# Changing an antibody Fv against a MoaD/ThiS family protein, one variant at a time

The target is a MoaD/ThiS family protein from a Paracoccaceae bacterium, and the sequence shown may be one domain of it. Proteins of this family are small sulfur carriers with a ubiquitin-like fold.

Target sequence: MANVYLWSGVRALVDEENPLKIDGGNLEELLDNLIISYPNLKAIIQEGVSFSVDNKLVMSSTVERIKENSEVYIFQKISGG

The binder is an antibody Fv, a heavy-chain variable domain paired with a light-chain one. Prefixes H: and L: mark its residues, numbered sequentially along each chain as shown; residues called "target" belong to the other protein.

Starting design, heavy then light domain: VH: QVQLQQSDAELVKPGASVKISCKASGYTSTHPRMHWAKQKPEQGLEWIGYIDPESGKTKYNEKFKGKATLTADKSSSTAYMQLNSLTSEDSAVYFCKRGGQNHWGQGTTLTVSS VL: DIQMTQSPASLSVSVGETVTITCRASENIEDDLAWYQQKQGKSPQLLVYAASILADGVPSRFSGSGSGTQYSLKINSLQSEDFGSYYCQHSDDDTWTFGGGTRLEIK

Predicted complex (target, then binder):
Amino acid sequence: MANVYLWSGVRALVDEENPLKIDGGNLEELLDNLIISYPNLKAIIQEGVSFSVDNKLVMSSTVERIKENSEVYIFQKISGG
Amino acid sequence: QVQLQQSDAELVKPGASVKISCKASGYTSTHPRMHWAKQKPEQGLEWIGYIDPESGKTKYNEKFKGKATLTADKSSSTAYMQLNSLTSEDSAVYFCKRGGQNHWGQGTTLTVSS
Amino acid sequence: DIQMTQSPASLSVSVGETVTITCRASENIEDDLAWYQQKQGKSPQLLVYAASILADGVPSRFSGSGSGTQYSLKINSLQSEDFGSYYCQHSDDDTWTFGGGTRLEIK
């Protein structure tokens, strides 16, 4: 399982303290499993969020590998240029 | 795919106690708080409180302190609500609900009758 | 403590009409408001969360709006399956407050 950390802005949608323990061998699977547990995150994740996996900023979520006990941070998307 | 299954309806006498269960099943690597609510016939919903199944921490609506006691068993993914010193005012349907998730339990009807 | 005042308490309307149900909070709740539908003898079902986000599988004739202390649920072109009770709910940190409910009946 990975250790998933969510930002404070989603506390009303997630009634559990960080970190969440979520299964997934890659970021895509992890996000799918996260949405199964907390379906109201789906719309927010689909509008765009930023990811960090083991201190590495992730540019694409579909293929990033997740190891046992990976530290996954999910942040509010940064807009602008 | 989390489902919540509550225990069967109860018919009890005034002054008794009852313990209602709520079992979570399906995929669950997360442990959100379990909330409980009361609904008297043709009336609105009242929040009773929650239990955090990991820590055992509870919080109660002041109206239900002393009436309701919330417990949980992590190993069976089951939460419990005990209602004490029952009166006819406790006759209602009781629901469990995991916070942050869309699923409610099916409800447990409690009838307190002499 | 935050109070939620829901109105109207009941409403008698015909299929095809547009319905608006309101919920007023005693203080700013920052869009932390959900709407539920409950059919007779059933559990509540989520319609809207975060004031305006439609839950999966909910028909687009439902919509939520509002901000601050004033929130609304709108049902466009009411269908026969929409009759029942409706509740708003606020979650303040780790506590919940429900509105008093609105019974929507066929005219």

The site combines two helical stretches with the loops beside them. One helix offers target Arg11, Ala12, Leu13 and Val14, then runs into an acidic loop of Asp15, Glu16 and Glu17. The other presents Ser37, Asn40, Ala43, Ile44 and Glu47, with Tyr38 in a loop. Ser8 and Gly9 lie at the edge. The site is therefore part greasy, part polar, and strongly negative at one corner.

Structures and verdicts alike come from computation, not from the bench, and whether any of these designs really binds is unknown. Each variant is compared with the parent, meaning the leading design at that moment. Try to guess each answer before reading on.

## H:Y27F

H:Tyr27 sits in CDR-H1, where it makes light contact with target Asp23, Asn33, Ile36 and Ser37. The change to phenylalanine keeps the aromatic ring and removes the hydroxyl. How does the variant fare against the target compared with the parent?

It is predicted to fare worse, so the parent keeps its tyrosine. The model gives no reliable placement for H:Phe27, so no new contacts can be read. The neighborhood is largely polar, and losing the hydroxyl may be what costs the variant.

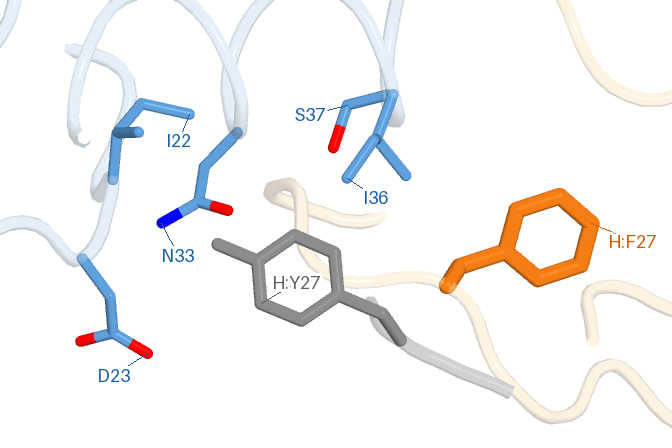
Close-up of H:Y27F laid onto the earlier design's pose, with the old side chain gray, the new one orange, and target Ile22, Asp23, Asn33, Ile36 and Ser37 blue. In every panel, a dashed line is a polar contact in that particular model; the text goes by what most predictions agree on, which may be fewer bonds.

## H:Q101K

H:Gln101 is in CDR-H3, and its side chain hydrogen-bonds to the backbone of target Ser37. The change to lysine swaps a neutral amide for a positive charge. What happens to predicted affinity?

Predicted affinity holds steady, and the parent stays as it is. The variant settles into a different pose, in which H:Lys101 lies against target Glu16. A positive side chain near an acidic one is a reasonable match, which perhaps offsets the lost hydrogen bond.

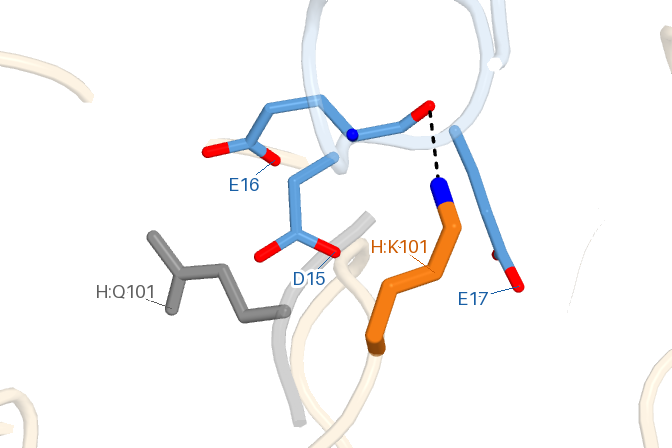
Close-up of H:Q101K, with the old binder laid onto the new pose and target Asp15, Glu16 and Glu17 drawn.

## H:T30D

H:Thr30, in CDR-H1, hydrogen-bonds to target Ser37 and rests against Ser37 and Tyr38. The change to aspartate keeps the side chain small but gives it a negative charge. Does the variant outperform the parent, match it or underperform it?

It probably underperforms the parent, and threonine remains. H:Asp30 has no dependable modelled position, so its contacts are unknown. The likely reason is charge: this loop lies close to the target's acidic corner, where another negative group is unwelcome.

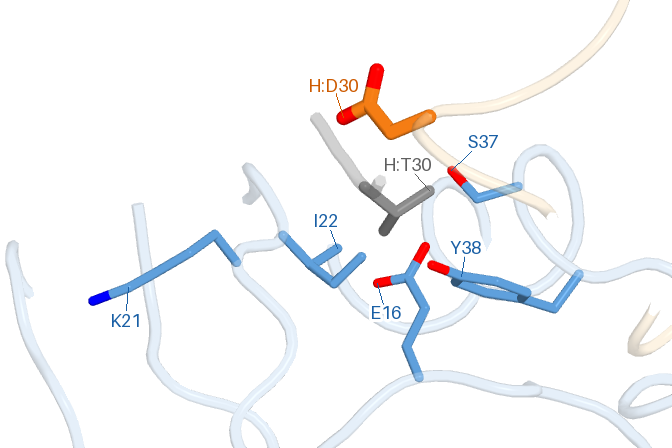
Close-up of H:T30D with target Glu16, Lys21, Ile22, Ser37 and Tyr38.

## H:P32Q

H:Pro32 is also in CDR-H1, resting against target Tyr38. The change to glutamine replaces a rigid, nonpolar residue with a longer side chain that can hydrogen-bond. Does the binder bind the target better with it?

Yes, better, according to the prediction, and H:Gln32 joins the parent. Its side chain hydrogen-bonds to the backbone of target Val14 while keeping the contact with Tyr38. Nearby, H:Ser29 gains a hydrogen bond to target Glu16, and H:His31 trades its backbone hydrogen bond to Glu16 for side-by-side contact with it. H:Thr30 no longer rests against Ser37. The added polar contact at Val14 plausibly accounts for the gain.

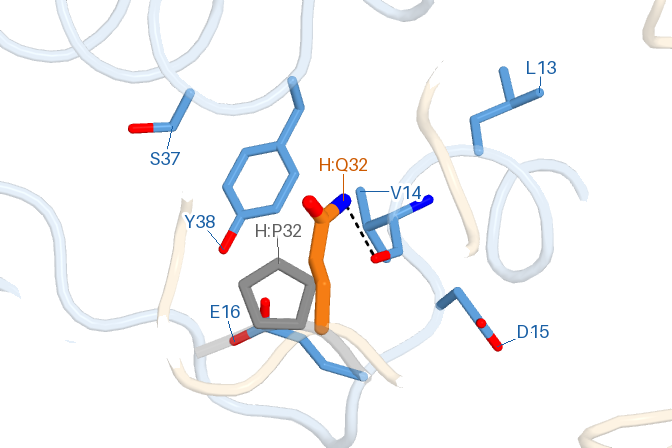
Close-up of H:P32Q with target Leu13, Val14, Asp15, Glu16, Ser37 and Tyr38.

## L:D32S

L:Asp32 lies in CDR-L1. In the starting design it touched target Ala12, but in the current parent it has no lasting contact with the target. The change to serine removes its charge and shortens it. Does this weaken or strengthen the predicted association?

It does neither, and the parent keeps aspartate. L:Ser32 only grazes target Ala12, while the backbone of H:Gln32 picks up a hydrogen bond to target Glu16. A residue with so little contact may simply have little to lose.

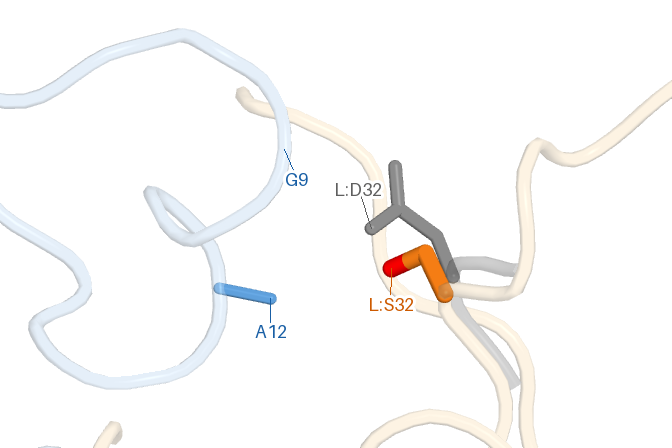
Close-up of L:D32S with target Gly9 and Ala12.

## H:S29Y, H:G100F and L:Y49I

Three changes arrive together. H:Ser29 in CDR-H1 hydrogen-bonds to target Glu16 and rests against Tyr38; it becomes tyrosine. H:Gly100 in CDR-H3, lightly touching target Ala12, Leu13, Val14, Asp15 and Asn40, becomes phenylalanine. L:Tyr49, a framework residue, lies against target Leu13 and Asn40 and hydrogen-bonds to the backbone of Asn40; it becomes isoleucine. How does this variant fare beside the parent?

It is predicted to fare far worse, and none of the three is kept. None of the new side chains has a trustworthy position. Two changes add bulk and the third removes a polar group, so any of them could be to blame, and this variant cannot separate them.

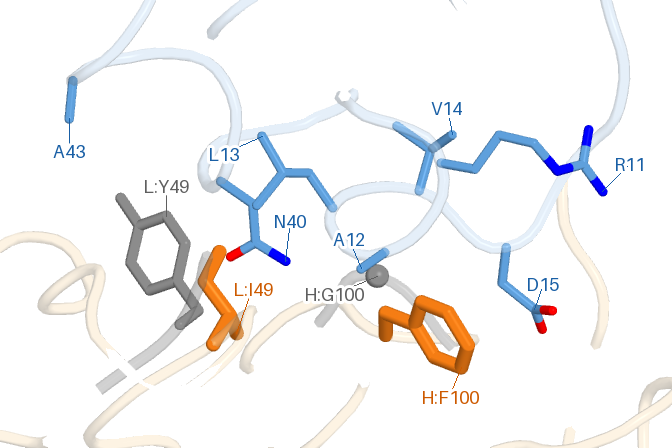
Close-up of H:G100F and L:Y49I with target Arg11, Ala12, Leu13, Val14, Asp15, Asn40 and Ala43.

## H:N102T

H:Asn102, in CDR-H3, hydrogen-bonds to target Asn40. The change to threonine keeps a polar group but shortens the side chain and removes the amide. What does this do to predicted affinity?

Predicted affinity falls, and asparagine stays in the parent. H:Thr102 has only a faint contact with target Asn40. Two hydrogen bonds appear elsewhere, from H:Ser29 to target Tyr38 and from the backbone of H:Gly100 to Asn40, while H:Tyr27 loses its contact with Ile36. The gains apparently do not make up for the lost amide.

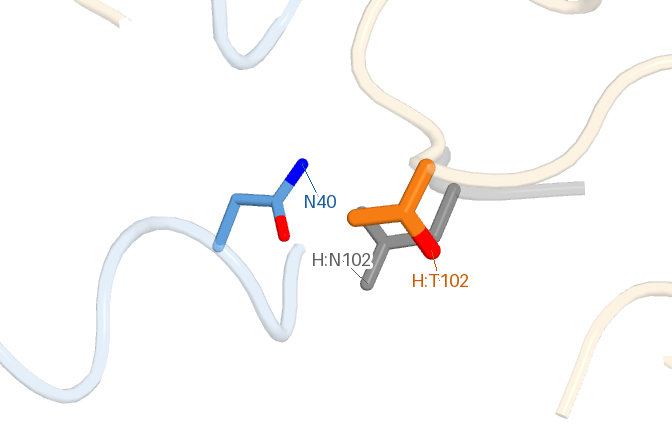
Close-up of H:N102T with target Asn40.

## H:R33N, L:D32F and L:I53M

Here are three more simultaneous changes. H:Arg33 in CDR-H1 forms a salt bridge with target Asp15, lies against it, and shares a backbone-to-backbone hydrogen bond with it; it becomes asparagine. L:Asp32, without a lasting target contact, becomes phenylalanine. L:Ile53 in CDR-L2, which rests against target Ile44, becomes methionine. Does the variant beat, match or trail the parent?

It probably underperforms the parent by a wide margin, and all three positions revert. The new side chains cannot be placed with confidence. Losing arginine's positive charge beside an acidic residue is a likely contributor, but the other two changes may share the blame.

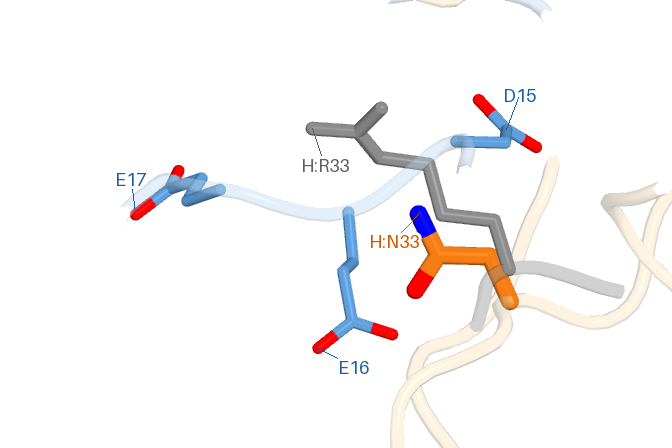
Close-up of H:R33N laid onto the earlier design's pose, with target Asp15, Glu16 and Glu17.

## L:D31N, L:D32S and L:I53Y

This variant changes the light chain at three positions. L:Asp31 and L:Asp32, neighbors in CDR-L1 with no lasting target contact, become asparagine and serine. L:Ile53, resting against target Ile44, becomes tyrosine. Does the binder bind the target better with this set?

Yes, it is expected to bind better, and all three changes enter the parent. L:Tyr53 now reaches target Ala43, Ile44 and Glu47, with a hydrogen bond to Glu47. L:Asn31 brushes Gly9, and L:Ser32 brushes Gly9 and Ala12. H:Tyr27 loses its contact with Ile36. Tyrosine's mix of ring and hydroxyl suits a greasy patch beside a polar residue, but the set was judged as a whole and the credit cannot be divided.

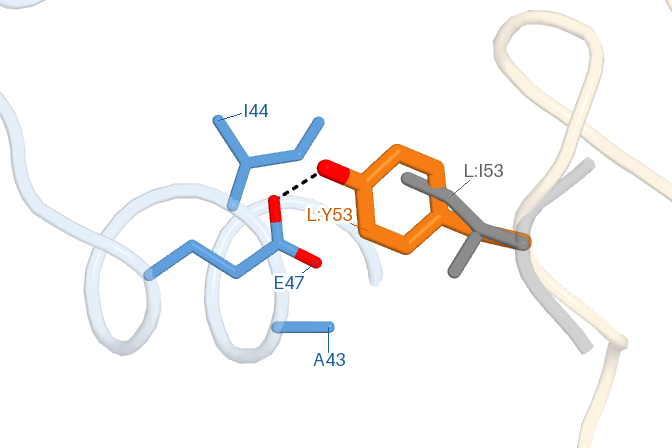
Close-up of L:I53Y with target Ala43, Ile44 and Glu47.

## H:T30S

H:Thr30 returns, now in a parent where it has no lasting target contact. The change to serine removes one methyl group and keeps the hydroxyl. Is the predicted association weaker or stronger?

It is neither, so threonine stays. H:Ser30 has no lasting contact either, although L:Ser32 now settles against target Gly9. A small, neutral, polar side chain has been exchanged for another, and little change is what one might expect.

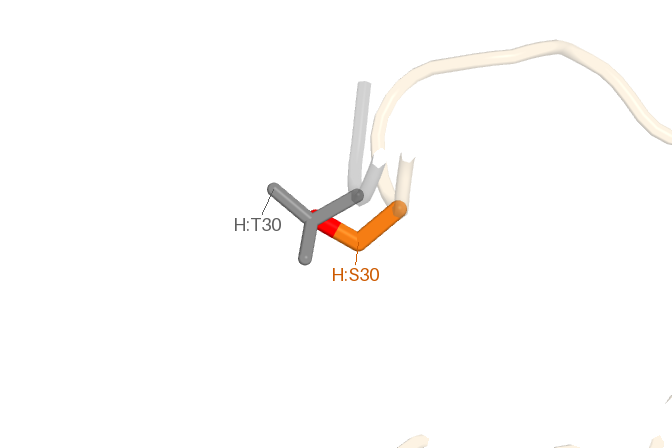
Close-up of H:T30S, with no target residue close enough to be drawn.

## H:K57Y

H:Lys57, in CDR-H2, makes a salt bridge with target Glu17. The change to tyrosine replaces a positive charge with a neutral aromatic ring. How does the variant compare with the parent?

It is predicted to fare worse, and the parent keeps lysine. H:Tyr57 finds no lasting contact with the target. The lost charge pairing with Glu17 is the probable cause.

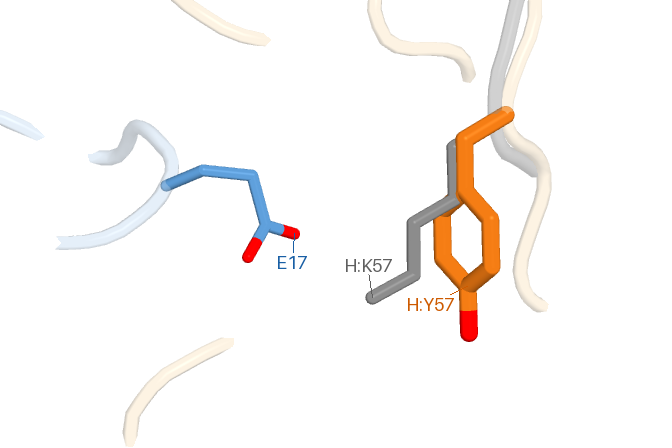
Close-up of H:K57Y with target Glu17.

## L:S91L

L:Ser91, in CDR-L3, lightly touches target Ala12. The change to leucine brings a larger, greasy side chain to a small, nonpolar neighbor. Which way does predicted affinity move?

Predicted affinity falls, and serine remains. L:Leu91 does make fuller contact with target Ala12, so the contacts alone do not explain the result. Perhaps the extra bulk is poorly accommodated here.

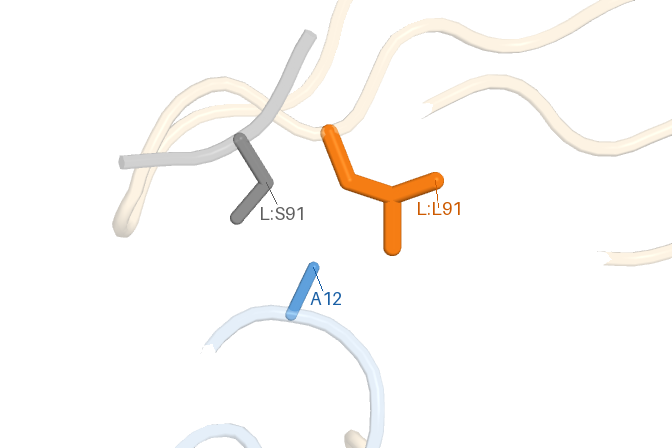
Close-up of L:S91L with target Ala12.

## H:G100K

H:Gly100, in CDR-H3, has slight contact with target Ala12, Leu13, Val14, Asp15 and Asn40. The change to lysine gives a residue without a side chain a long, positively charged one. Does the variant outperform the parent or fall behind it?

It probably underperforms the parent badly, and glycine stays. H:Lys100 gains plenty: its side chain hydrogen-bonds to the backbone of target Ala12, its own backbone hydrogen-bonds to Asn40, and it lies against Leu13, Val14 and Asp15. But the whole pose shifts, and CDR-H1 loses the hydrogen bonds from H:Ser29 to Glu16 and from H:Gln32 to Val14, along with H:His31's contact with Glu16. The likely reason is size, with the new side chain displacing its neighbors.

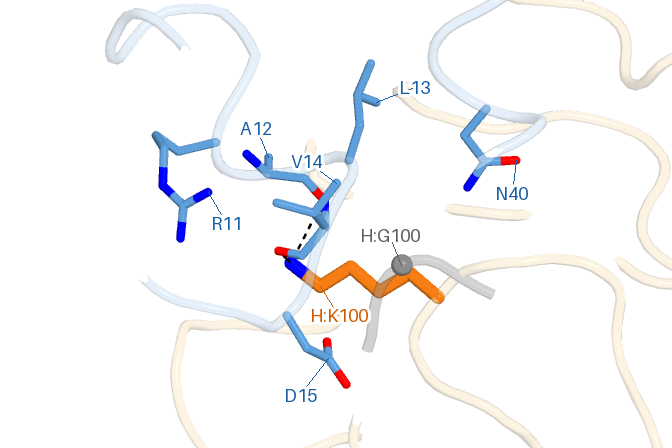
Close-up of H:G100K with target Arg11, Ala12, Leu13, Val14, Asp15 and Asn40.

## L:T95S

L:Thr95 lies in CDR-L3 and has no lasting contact with the target. The change to serine trims a methyl group and keeps the hydroxyl. Does the binder bind better with it?

Yes, better, by prediction, and L:Ser95 joins the parent. It makes no lasting contact itself. Elsewhere L:Ser32 settles against target Gly9, while H:Arg33 comes near target Arg11, a pairing of like charges that should not help. The contacts do not explain this gain.

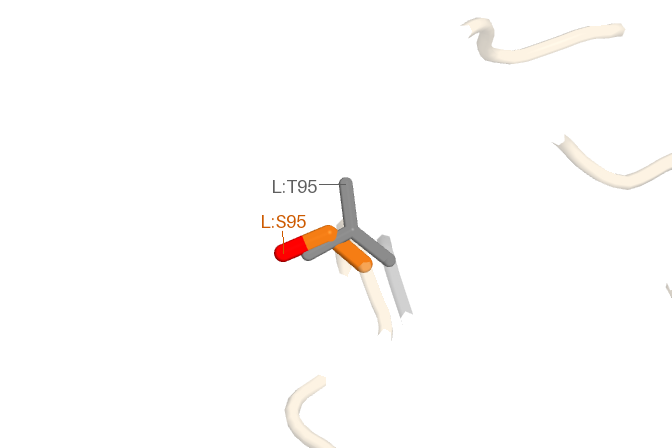
Close-up of L:T95S, with no target residue close enough to be drawn.

## H:R33D

H:Arg33 now forms salt bridges with target Asp15 and Glu17, lies against Asp15 and Glu16, and keeps its backbone-to-backbone hydrogen bond with Asp15, despite the nearby Arg11. The change to aspartate reverses its charge. Does this weaken or strengthen the predicted association?

It weakens it, and by a large amount; arginine stays. H:Asp33 has no reliable modelled position. Even so, a negative side chain facing three acidic residues would be expected to meet repulsion where arginine found partners.

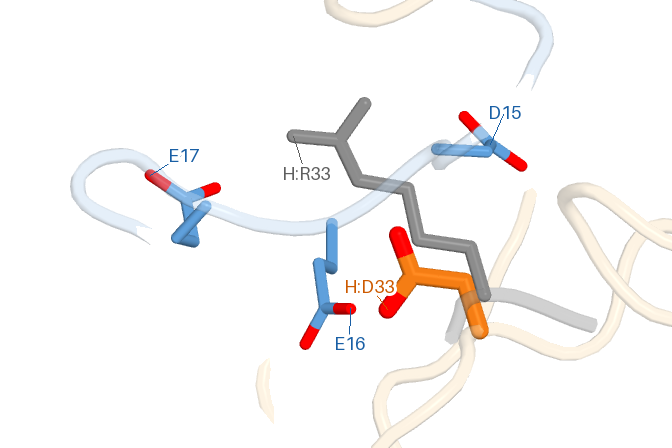
Close-up of H:R33D laid onto the earlier design's pose, with target Asp15, Glu16 and Glu17.

## L:S32T, L:D93Y and L:D94N

Three light-chain changes come together. L:Ser32, resting against target Gly9, becomes threonine. L:Asp93 in CDR-L3, which forms a salt bridge with target Arg11, becomes tyrosine. Its neighbor L:Asp94, with no lasting target contact, becomes asparagine. How does the variant fare?

It is predicted to fare far worse, and the parent is unchanged. L:Tyr93 touches and hydrogen-bonds to both Arg11 and Glu17, but the salt bridge is gone. L:Thr32 keeps just a trace of contact with Gly9, and L:Asn94 makes none that lasts. H:His35 newly rests against Asp15, while H:Arg33 moves away from Arg11 and Glu16. Losing the charge pairing with Arg11 may matter most, though the three changes are not separated.

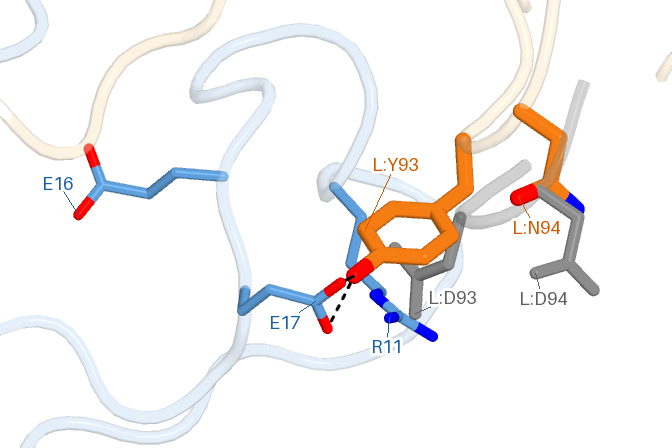
Close-up of L:D93Y and L:D94N with target Arg11, Glu16 and Glu17.

## H:Q32H

H:Gln32 hydrogen-bonds to the backbone of target Val14 and rests against Tyr38. The change to histidine keeps a polar side chain but makes it a ring. What becomes of predicted affinity?

Predicted affinity falls sharply, and glutamine stays. H:His32 still touches Tyr38 but hydrogen-bonds to the backbone of Ser37 instead of Val14. The pose shifts: the side chains of H:Arg33 and H:Gln101 gain hydrogen bonds to the backbones of Asp15 and Ser37, and H:His35 rests against Asp15. In exchange, H:His31 leaves Glu16, and H:Arg33 loses its backbone-to-backbone bond with Asp15 and moves away from Arg11. Losing the Val14 contact is a plausible reason, since proline lacked it too.

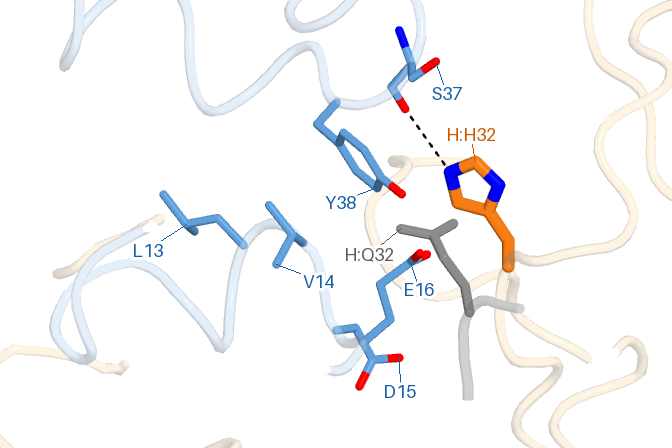
Close-up of H:Q32H with target Leu13, Val14, Asp15, Glu16, Ser37 and Tyr38.

## H:N102H

H:Asn102 still hydrogen-bonds to target Asn40. The change to histidine replaces its compact amide with a larger polar ring. Does the variant match the parent?

No, it probably underperforms it, and asparagine is kept. H:His102 has no lasting contact with the target, though H:Gln32 now also rests against Glu16. As with threonine, the bond to Asn40 is gone, which is the likeliest cause.

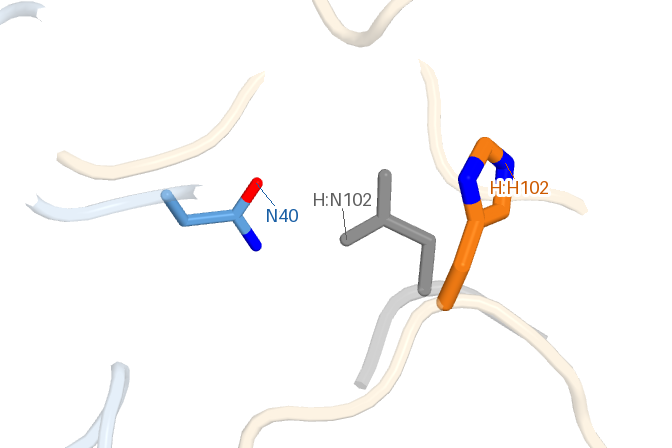
Close-up of H:N102H with target Asn40.

## The final design

The overall best is the parent that carries H:P32Q, L:D31N, L:D32S, L:I53Y and L:T95S. It is predicted to bind far better than the starting design, through a modelled interface that deserves moderate confidence.

Final design, heavy then light domain: VH: QVQLQQSDAELVKPGASVKISCKASGYTSTHQRMHWAKQKPEQGLEWIGYIDPESGKTKYNEKFKGKATLTADKSSSTAYMQLNSLTSEDSAVYFCKRGGQNHWGQGTTLTVSS VL: DIQMTQSPASLSVSVGETVTITCRASENIENSLAWYQQKQGKSPQLLVYAASYLADGVPSRFSGSGSGTQYSLKINSLQSEDFGSYYCQHSDDDSWTFGGGTRLEIK

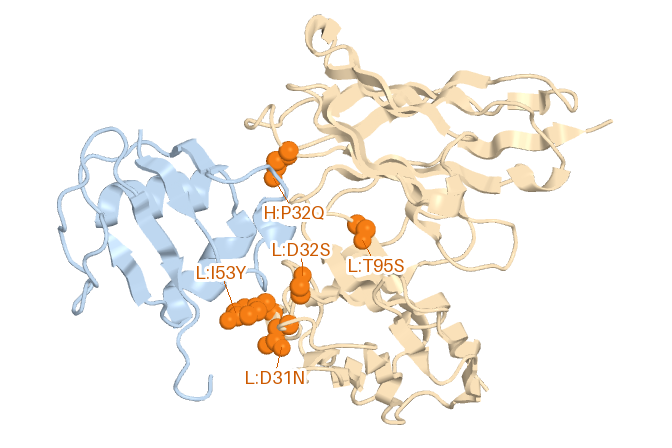
The whole final complex, with the target pale blue, the binder pale orange, and the side chains that differ from the start shown as orange spheres.

## What this target wants from a binder

The predictions favor positive charge facing the acidic corner. H:Arg33 pairs with target Asp15 and Glu17, and H:Lys57 with Glu17. Reversing the charge at H:33 is very costly, and neutralizing H:57 also hurts. Asparagine at H:33 appears only in a losing group, so its own cost is unknown. Negative charge in CDR-H1 is best avoided: aspartate loses at H:30 too, where serine does as well as threonine.

Elsewhere, the predictions favor particular polar side chains. At H:32, glutamine beats both proline and histidine, and it alone reaches the backbone of Val14. At H:102, asparagine bonds to target Asn40, and neither threonine nor histidine replaces it. At H:27, tyrosine is preferred to phenylalanine. H:101 is more forgiving, since lysine matches glutamine there.

Small residues are favored where the chains crowd the first helix. Lysine at H:100 makes new contacts and still loses heavily, and phenylalanine there belongs to another losing group. Leucine at L:91 also loses. More contact is not automatically better contact.

On the light chain, the lessons are more tentative. L:Tyr53 makes a convincing set of contacts with Ala43, Ile44 and Glu47, but it arrived with two other changes. Of those, serine at L:32 made no difference when tried alone in an earlier parent. Keeping L:Asp93 opposite Arg11 and L:Tyr49 against Leu13 and Asn40 looks sensible, although each was altered only within a group. The gain from L:T95S remains unexplained, a reminder that a residue without target contacts can still affect the prediction.